User: The binder covers a surface formed by a short strand and neighbouring helices on a DNA-binding phage-related protein from Mannheimia.

The target sequence is MTKDLDLAVISFDEVLQQAMTNPHFKEEFDELRVQRELAQMLKQARLEKNLTQAQVAELSGINVKNISRLERGVVSPKYTTVVRYLNALGGSFQYVPHLG

The starting minibinder, of 82 residues, is MYFLRVKSKEEAVLALYRVVGEGSRSIILEMGDGTVYALFDLEEEEEEPEEIPEVLEPGELSDEEFHELVEKARELRRKALQ

Modelled complex:
């Protein structure tokens, strides 16, 4: 009979808090955060237009598999890919400043 | 439930964030020998990520050890849902 595994359970937030003190980790994580925020914005924009991923693929010329990856935030997209996606929806990139 | 073998706790956070984002649906396990696993679950409406980081490989643990890890993960998830 094997004994219980020797392990420690650590929360995502606890590890993240400690890891963010490392500048290399912080830079990588912050990049992922931006990717995920962009992905969520693109998906929301598509849904507001009542378009499927396949329809956006047809309109944009982006392969539908890459649309799916883009909307899930699993890739770091080229700027031009994002522009093509938004143009397919009739939109564009805009700088929107924050006060403060 | 998904089990990912990762190189470190930092890699666990990055892998989990790519898949499920921030949230309480993920657990990091650190073994006594320093091996790290990242566990996550998907809601019923969520699609399985197409590019999941490498899942625990067969043969890295004995069948008994793997079964114990799975059972512990299920217990921890059940407690988190309470």
């Amino acid at each position: 009979m094997t004994k219980d595994l020797d392990l420690a359970v650590i929360s995502f937030d606890e590890v993240l808090q400690q890891a963010m003190t490392n500048p290399h980790f912080k830079e990588e994580f912050d990049e992922l955060r931006v990717q995920r925020e962009l992905a969520q914005m693109l998906k929301q924009a598509r849904l507001e237009k009542n378009l499927t991923q396949a329809q956006v693929a047809e309109l944009s010329g982006i392969n539908v598999k890459n649309i799916s990856r883009l909307e899930r935030g699993v890739v770091s997209p080229k700027y031009t890919t994002v522009v093509r996606y938004l143009n397919a929806l009739g939109g564009s990139f805009q700088y929107v400043p924050h006060l403060g | 439930m998904y089990f990912l073998r990762v190189k470190s706790k930092e890699e666990a956070v990055l892998a989990l964030y790519r898949v499920v984002g921030e949230g309480s649906r993920s657990i990091i396990l650190e073994m006594g020998d320093g091996t790290v696993y990242a566990l996550f679950d998907l809601e019923e409406e969520e699609e399985e990520p197409e590019e999941i980081p490498e899942v625990l490989e067969p043969g890295e643990l004995s069948d008994e050890e793997f079964h114990e890890l799975v059972e512990k993960a299920r217990e921890l998830r059940r407690k988190a849902l309470q």

How does it sit there?

Reply: Its first helix lies against target F12, V15, L16, F25, F29 and L32, while its second strand pairs with the target backbone around A8 and I10. All structures and binding effects here are computed, not measured. Each candidate adds binder replacements to the baseline, the best design so far.

User: What does M31F/E50P/E65K do?

Reply: It is predicted to be neutral, so the baseline stays. On the second strand, F31 keeps target L7 but loses L5. In a loop, P50 trades salt bridges with target K65 and R69 for packing against R72, suggesting those bridges are dispensable.

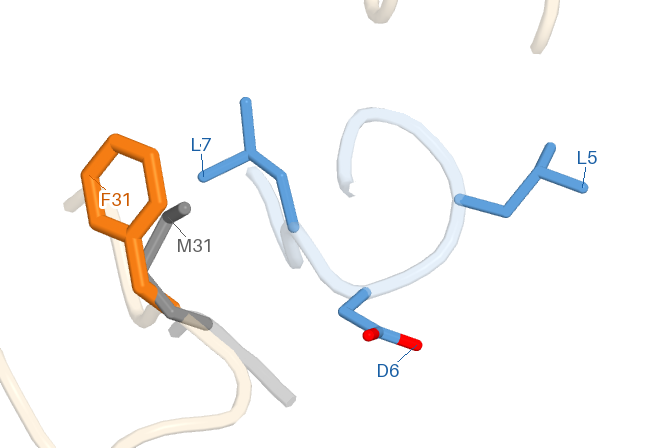
M31F near target L5, D6 and L7, with the old side chain gray, the new one orange and target residues blue. These views use one predicted model apiece and draw its polar contacts as dashes; the text follows the consensus of the predictions, so the two can differ.

User: And V6F/G32K/E68A?

Reply: Predicted binding is weaker. Binder K32 keeps its backbone hydrogen bond to target D6 and adds a salt bridge, while F6 and A68 hardly engage the target. These contacts don't explain the decline.

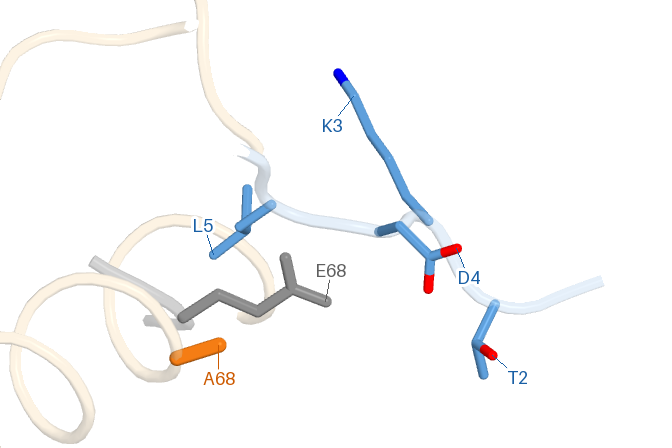
E68A beside target T2, K3, D4 and L5.

User: How about K9F/E11D/L42V?

Reply: This ranks lower. In the first helix, F9 meets target I10 and V15 as lysine does, and D11 and V42 make no lasting contact. Elsewhere, backbone hydrogen bonds to target R36 and D6 disappear, along with packing on L5, which may account for the drop.

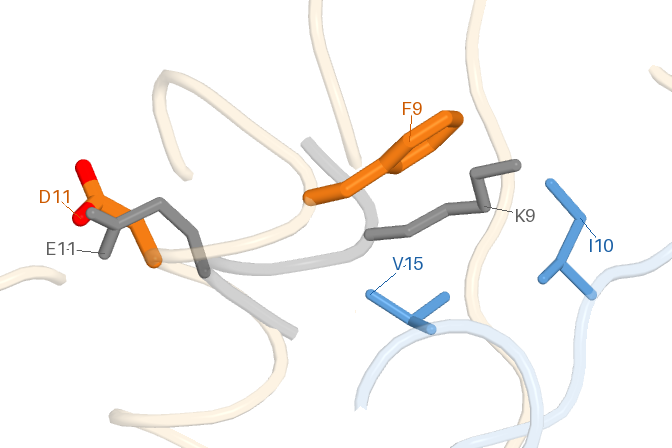
K9F/E11D with target I10 and V15.

User: What happens with I28L/P49Q/E50F/E51R?

Reply: Predicted binding is essentially unchanged, and the baseline stands. Binder L28 preserves strand pairing with target I10, its side chain moving from V15 to I10 and F12. Binder Q49 reaches target S68 and R72. Positions 50 and 51 lose their salt bridges, perhaps offset by the new packing.

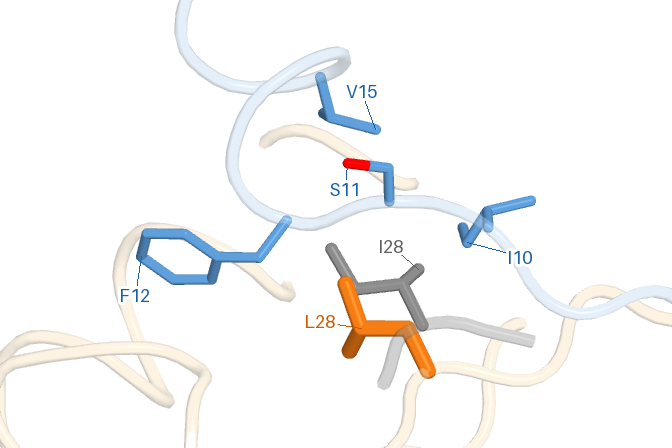
I28L among target I10, S11, F12 and V15.

User: What about L14K/V20L/E51D/F66Y?

Reply: Predicted binding is stronger, making this the baseline. In the first helix, K14 gives up target F29 but still lies against F25 and L32, and forms a salt bridge with E28. Lysine plausibly suits this border, offering carbons to the hydrophobic patch and charge to the acid. Binder L20 and D51 retain their predecessors' contacts and Y66 has no steady partner, though no replacement is isolated.

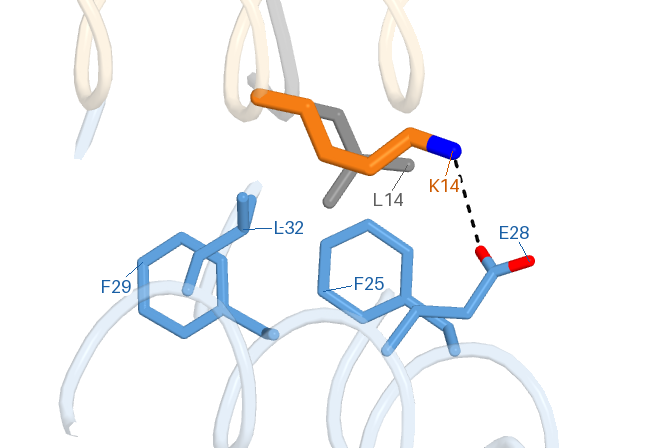
L14K with target F25, E28, F29 and L32.

User: How does Y17A/R25P/S26T/E50T fare?

Reply: It is predicted to be strongly deleterious. Binder Y17, in the first helix, spans target F12, F29, L32, R33 and R36, whereas alanine packs only against F29. The backbone bond between binder E30 and target A8 also goes. Losing the ring is a likely cause, which new contacts from binder E22 and T50 apparently cannot offset.

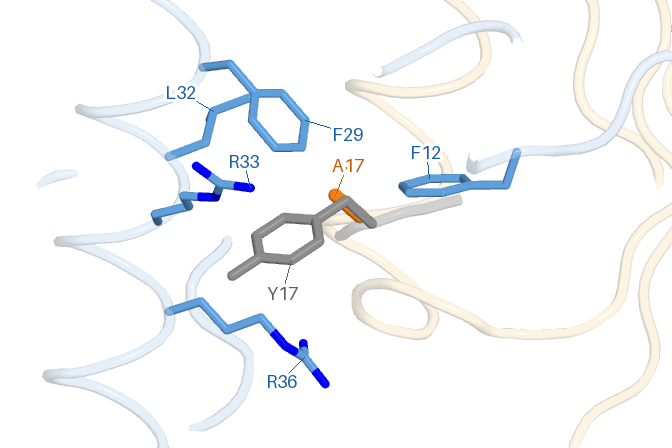
Y17A facing target F12, F29, L32, R33 and R36.

User: And E10F/K14Q/L16K/E65D?

Reply: By the model, this is much less likely to bind. No reliable arrangement emerges, so only the old contacts offer clues. Q14 cannot form the salt bridge to target E28, and K16 puts charge where leucine meets target F12. Either could hurt.

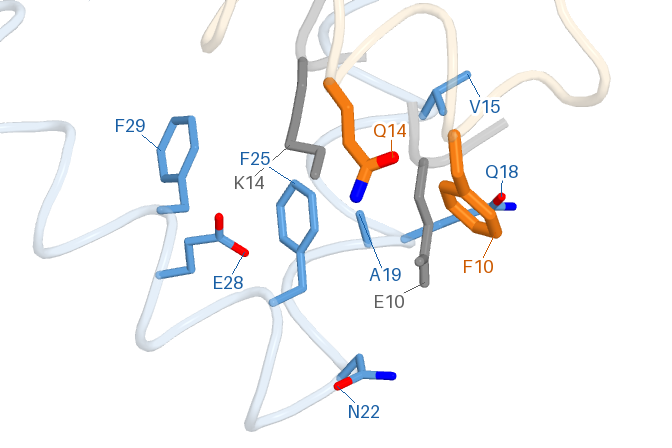
E10F/K14Q with target V15, Q18, A19, N22, F25, E28 and F29.

User: What comes of V13A/K14I/Y17F/D51E?

Reply: It ranks far lower. The model cannot place it confidently. Binder V13 normally nestles among target F12, V15, L16 and F29, so alanine may leave a cavity, and I14 removes the charge facing target E28. The separate effects of F17 and E51 are unreadable here.

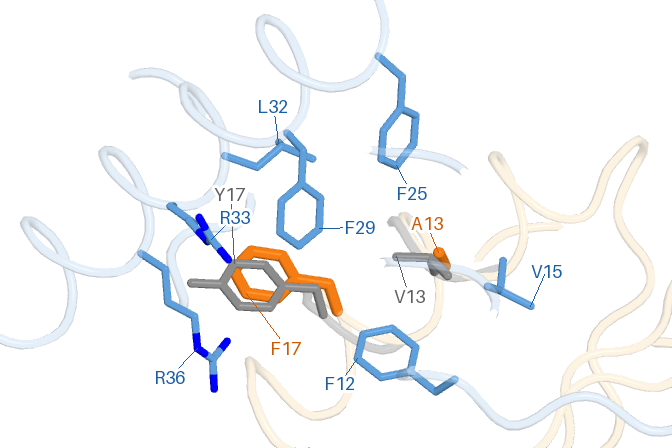
Y17F/V13A with target F12, V15, F25, F29, L32, R33 and R36.

User: What does V13W/E22M/G23L give?

Reply: Much weaker predicted binding. The complex is too uncertain to read, but tryptophan may overfill the hydrophobic hollow that valine occupies. Replacing the loop glycine could also restrict the binder's backbone.

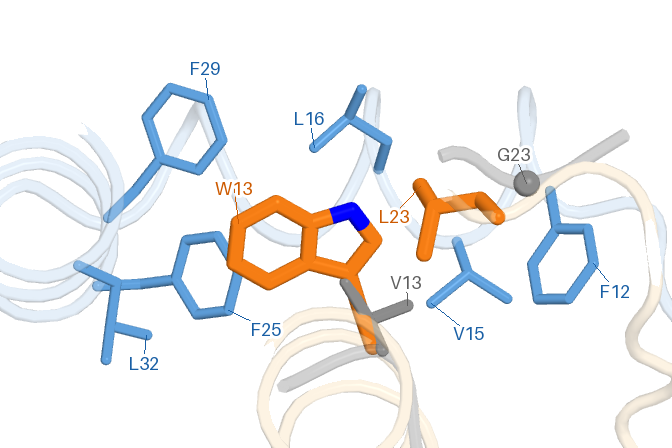
V13W/G23L near target F12, V15, L16, F25, F29 and L32.

User: How about K14R/L16F/Y17W/L20F?

Reply: The set is predicted to be highly deleterious. There is no dependable docked structure. Every replacement enlarges a first-helix residue, so crowding around target F12, F29 and L32 is a reasonable guess.

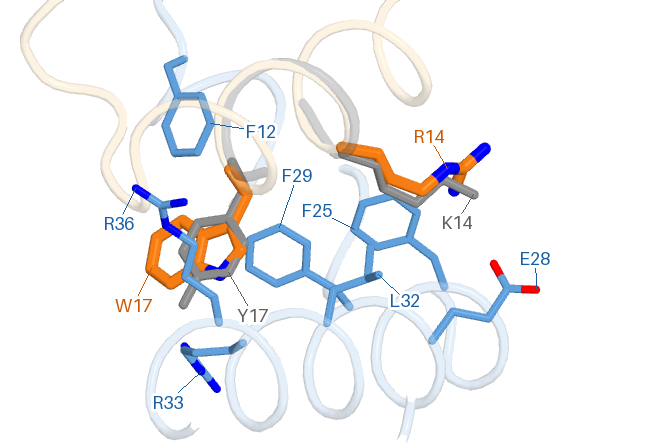
Y17W/K14R with target F12, F25, E28, F29, L32, R33 and R36.

User: And E10K/M31L/E50T?

Reply: It ranks about level, and is not carried forward. Binder K10 keeps target F25 and adds A19, L31 keeps target L7, and T50 only grazes target R72. Position 10 seems to accept either charge, perhaps because both side chains pack through their carbons.

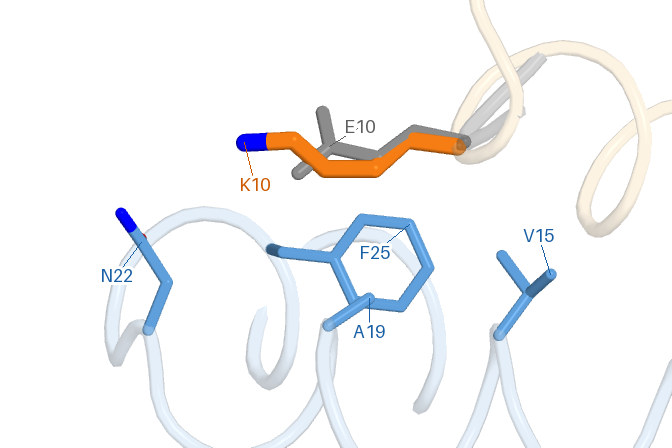
E10K beside target V15, A19, N22 and F25.

User: What about K9M/V19L/G23P/D51E?

Reply: Predicted binding is far weaker. Binder M9 retains target I10 and V15, L19 loses a marginal touch on target R36, P23 meets target F12, and E51 loses the salt bridge to target R69. Since the start has that bridge with glutamate, and an earlier candidate loses it harmlessly, the contacts explain little. Proline might strain the loop.

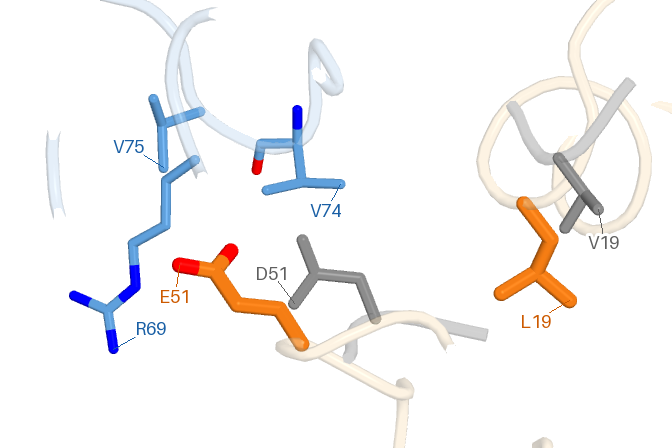
D51E/V19L with target R69, V74 and V75.

User: What does K9M/E22F/I27N do?

Reply: It is more likely to bind, by the model, and becomes the baseline. Binder E22 only brushes target F12, but F22 reaches from its loop to target L16, F29 and R33, plausibly extending the hydrophobic core. Binder N27 rests on target V9, while M9 keeps V15 and loses I10. The whole binder also shifts, shedding some packing on target L7 and V9, so credit cannot go to the ring alone.

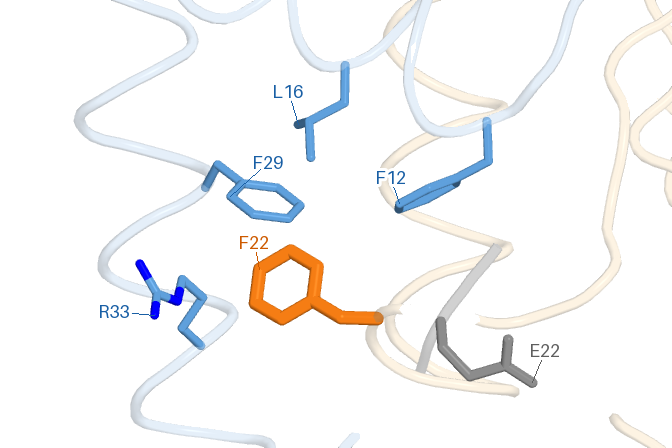
E22F with target F12, L16, F29 and R33.

User: How does R18S/S26T/I28V/L29A compare?

Reply: It ranks much lower. Binder S18 gains a backbone bond to target R36 but loses arginine's packing on L32 and hydrogen bond to G73. Binder A29 nearly lets go of target A8, and F22 loses target R33. T26 and V28 preserve their backbone pairing, so reduced side-chain packing is the likelier problem.

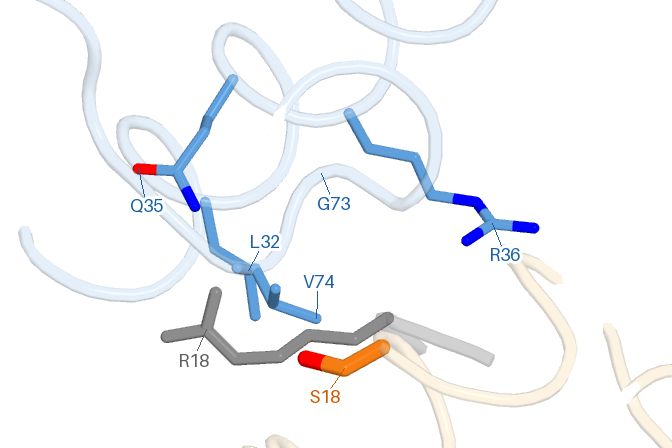
R18S near target L32, Q35, R36, G73 and V74.

User: And E11D/Y17F/R18Q/S26A?

Reply: This is predicted to be beneficial, and is the new baseline. Binder F17 loses target F12 but keeps F29, L32, R33 and R36, so the hydroxyl appears unnecessary. Binder Q18 stays against target L32, exchanging the bond to G73 for a backbone bond to R36; a neutral side chain may sit better near that arginine. Binder A26 maintains pairing with target F12, and D11 has no steady partner. Their individual shares are unknown.

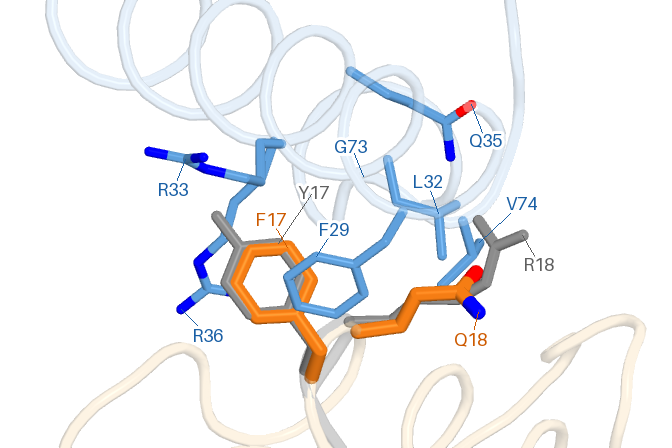
Y17F/R18Q with target F29, L32, R33, Q35, R36, G73 and V74.

User: What happens with F17Y/V19I/N27Q/P53E?

Reply: Predicted binding is much weaker. Binder Y17 regains target F12 but loses its backbone bond to R36. I19 and Q27 behave much like their predecessors, and E53 meets target K65. Backbone bonds from binder A26 to target F12 and binder E50 to target R72 vanish, which may matter. Tyrosine serves in earlier baselines, so it is hard to blame alone.

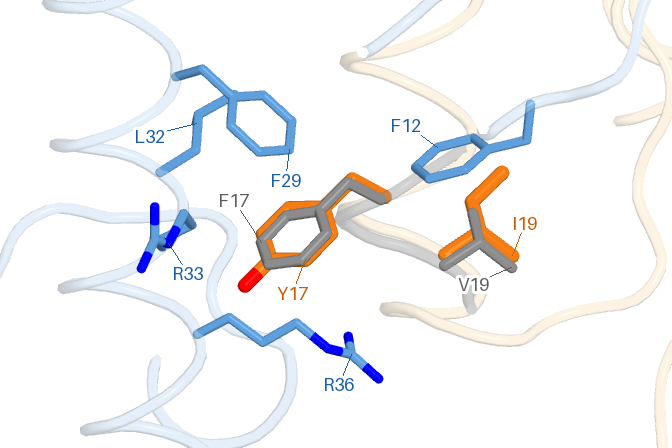
F17Y/V19I with target F12, F29, L32, R33 and R36.

User: How about L20K/P53A/Y66Q/R78F?

Reply: The model finds it far less likely to bind. No trustworthy placement results, and the original residues only skim the target, so contacts give no explanation. Binder K20 might repel target R36, or the replacements might disturb the binder's fold.

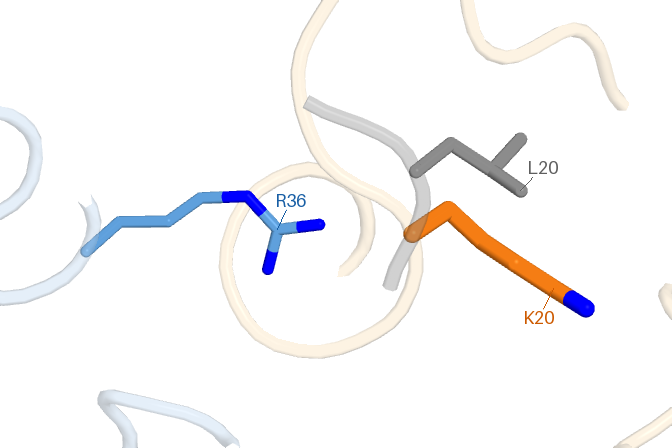
L20K beside target R36.

User: Which design comes out best?

Reply: The one combining L14K/V20L/E51D/F66Y, K9M/E22F/I27N and E11D/Y17F/R18Q/S26A. It ranks far higher than the start, with a confidently predicted interface.

Its sequence is MYFLRVKSMEDAVKALFQVLGFGSRANILEMGDGTVYALFDLEEEEEEPEDIPEVLEPGELSDEEYHELVEKARELRRKALQ

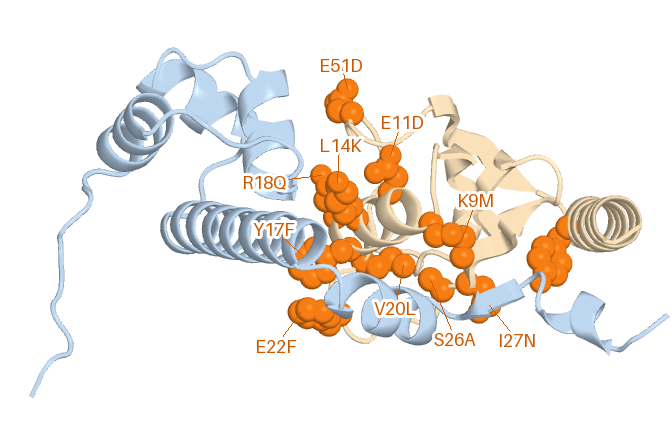
The final complex, target pale blue and binder pale orange, with side chains that differ from the start as orange spheres.

User: What does this target want from a binder?

Reply: The predictions favor a closely fitted hydrophobic centre, although replacements made in groups leave each preference an inference. Binder position 13 suits a compact valine among target F12, V15, L16, F25 and F29, with binder leucine 16 against target F12. Phenylalanines at 17 and 22 cover target F29 and R33. At the rim, lysine 14 pairs with target E28, and glutamine 18 is long enough to reach target L32.

They also favor backbone pairing from binder 26, 28 and 30 to target F12, I10 and A8, with binder leucine 29 adding packing. Positions 10, 31 and 50 appear more permissive.

Candidates fare poorly in the predictions when they shrink or greatly enlarge 13 or 17, trim 18 and 29, replace glycine 23, or put lysine at 16 or 20, so those are the changes to avoid.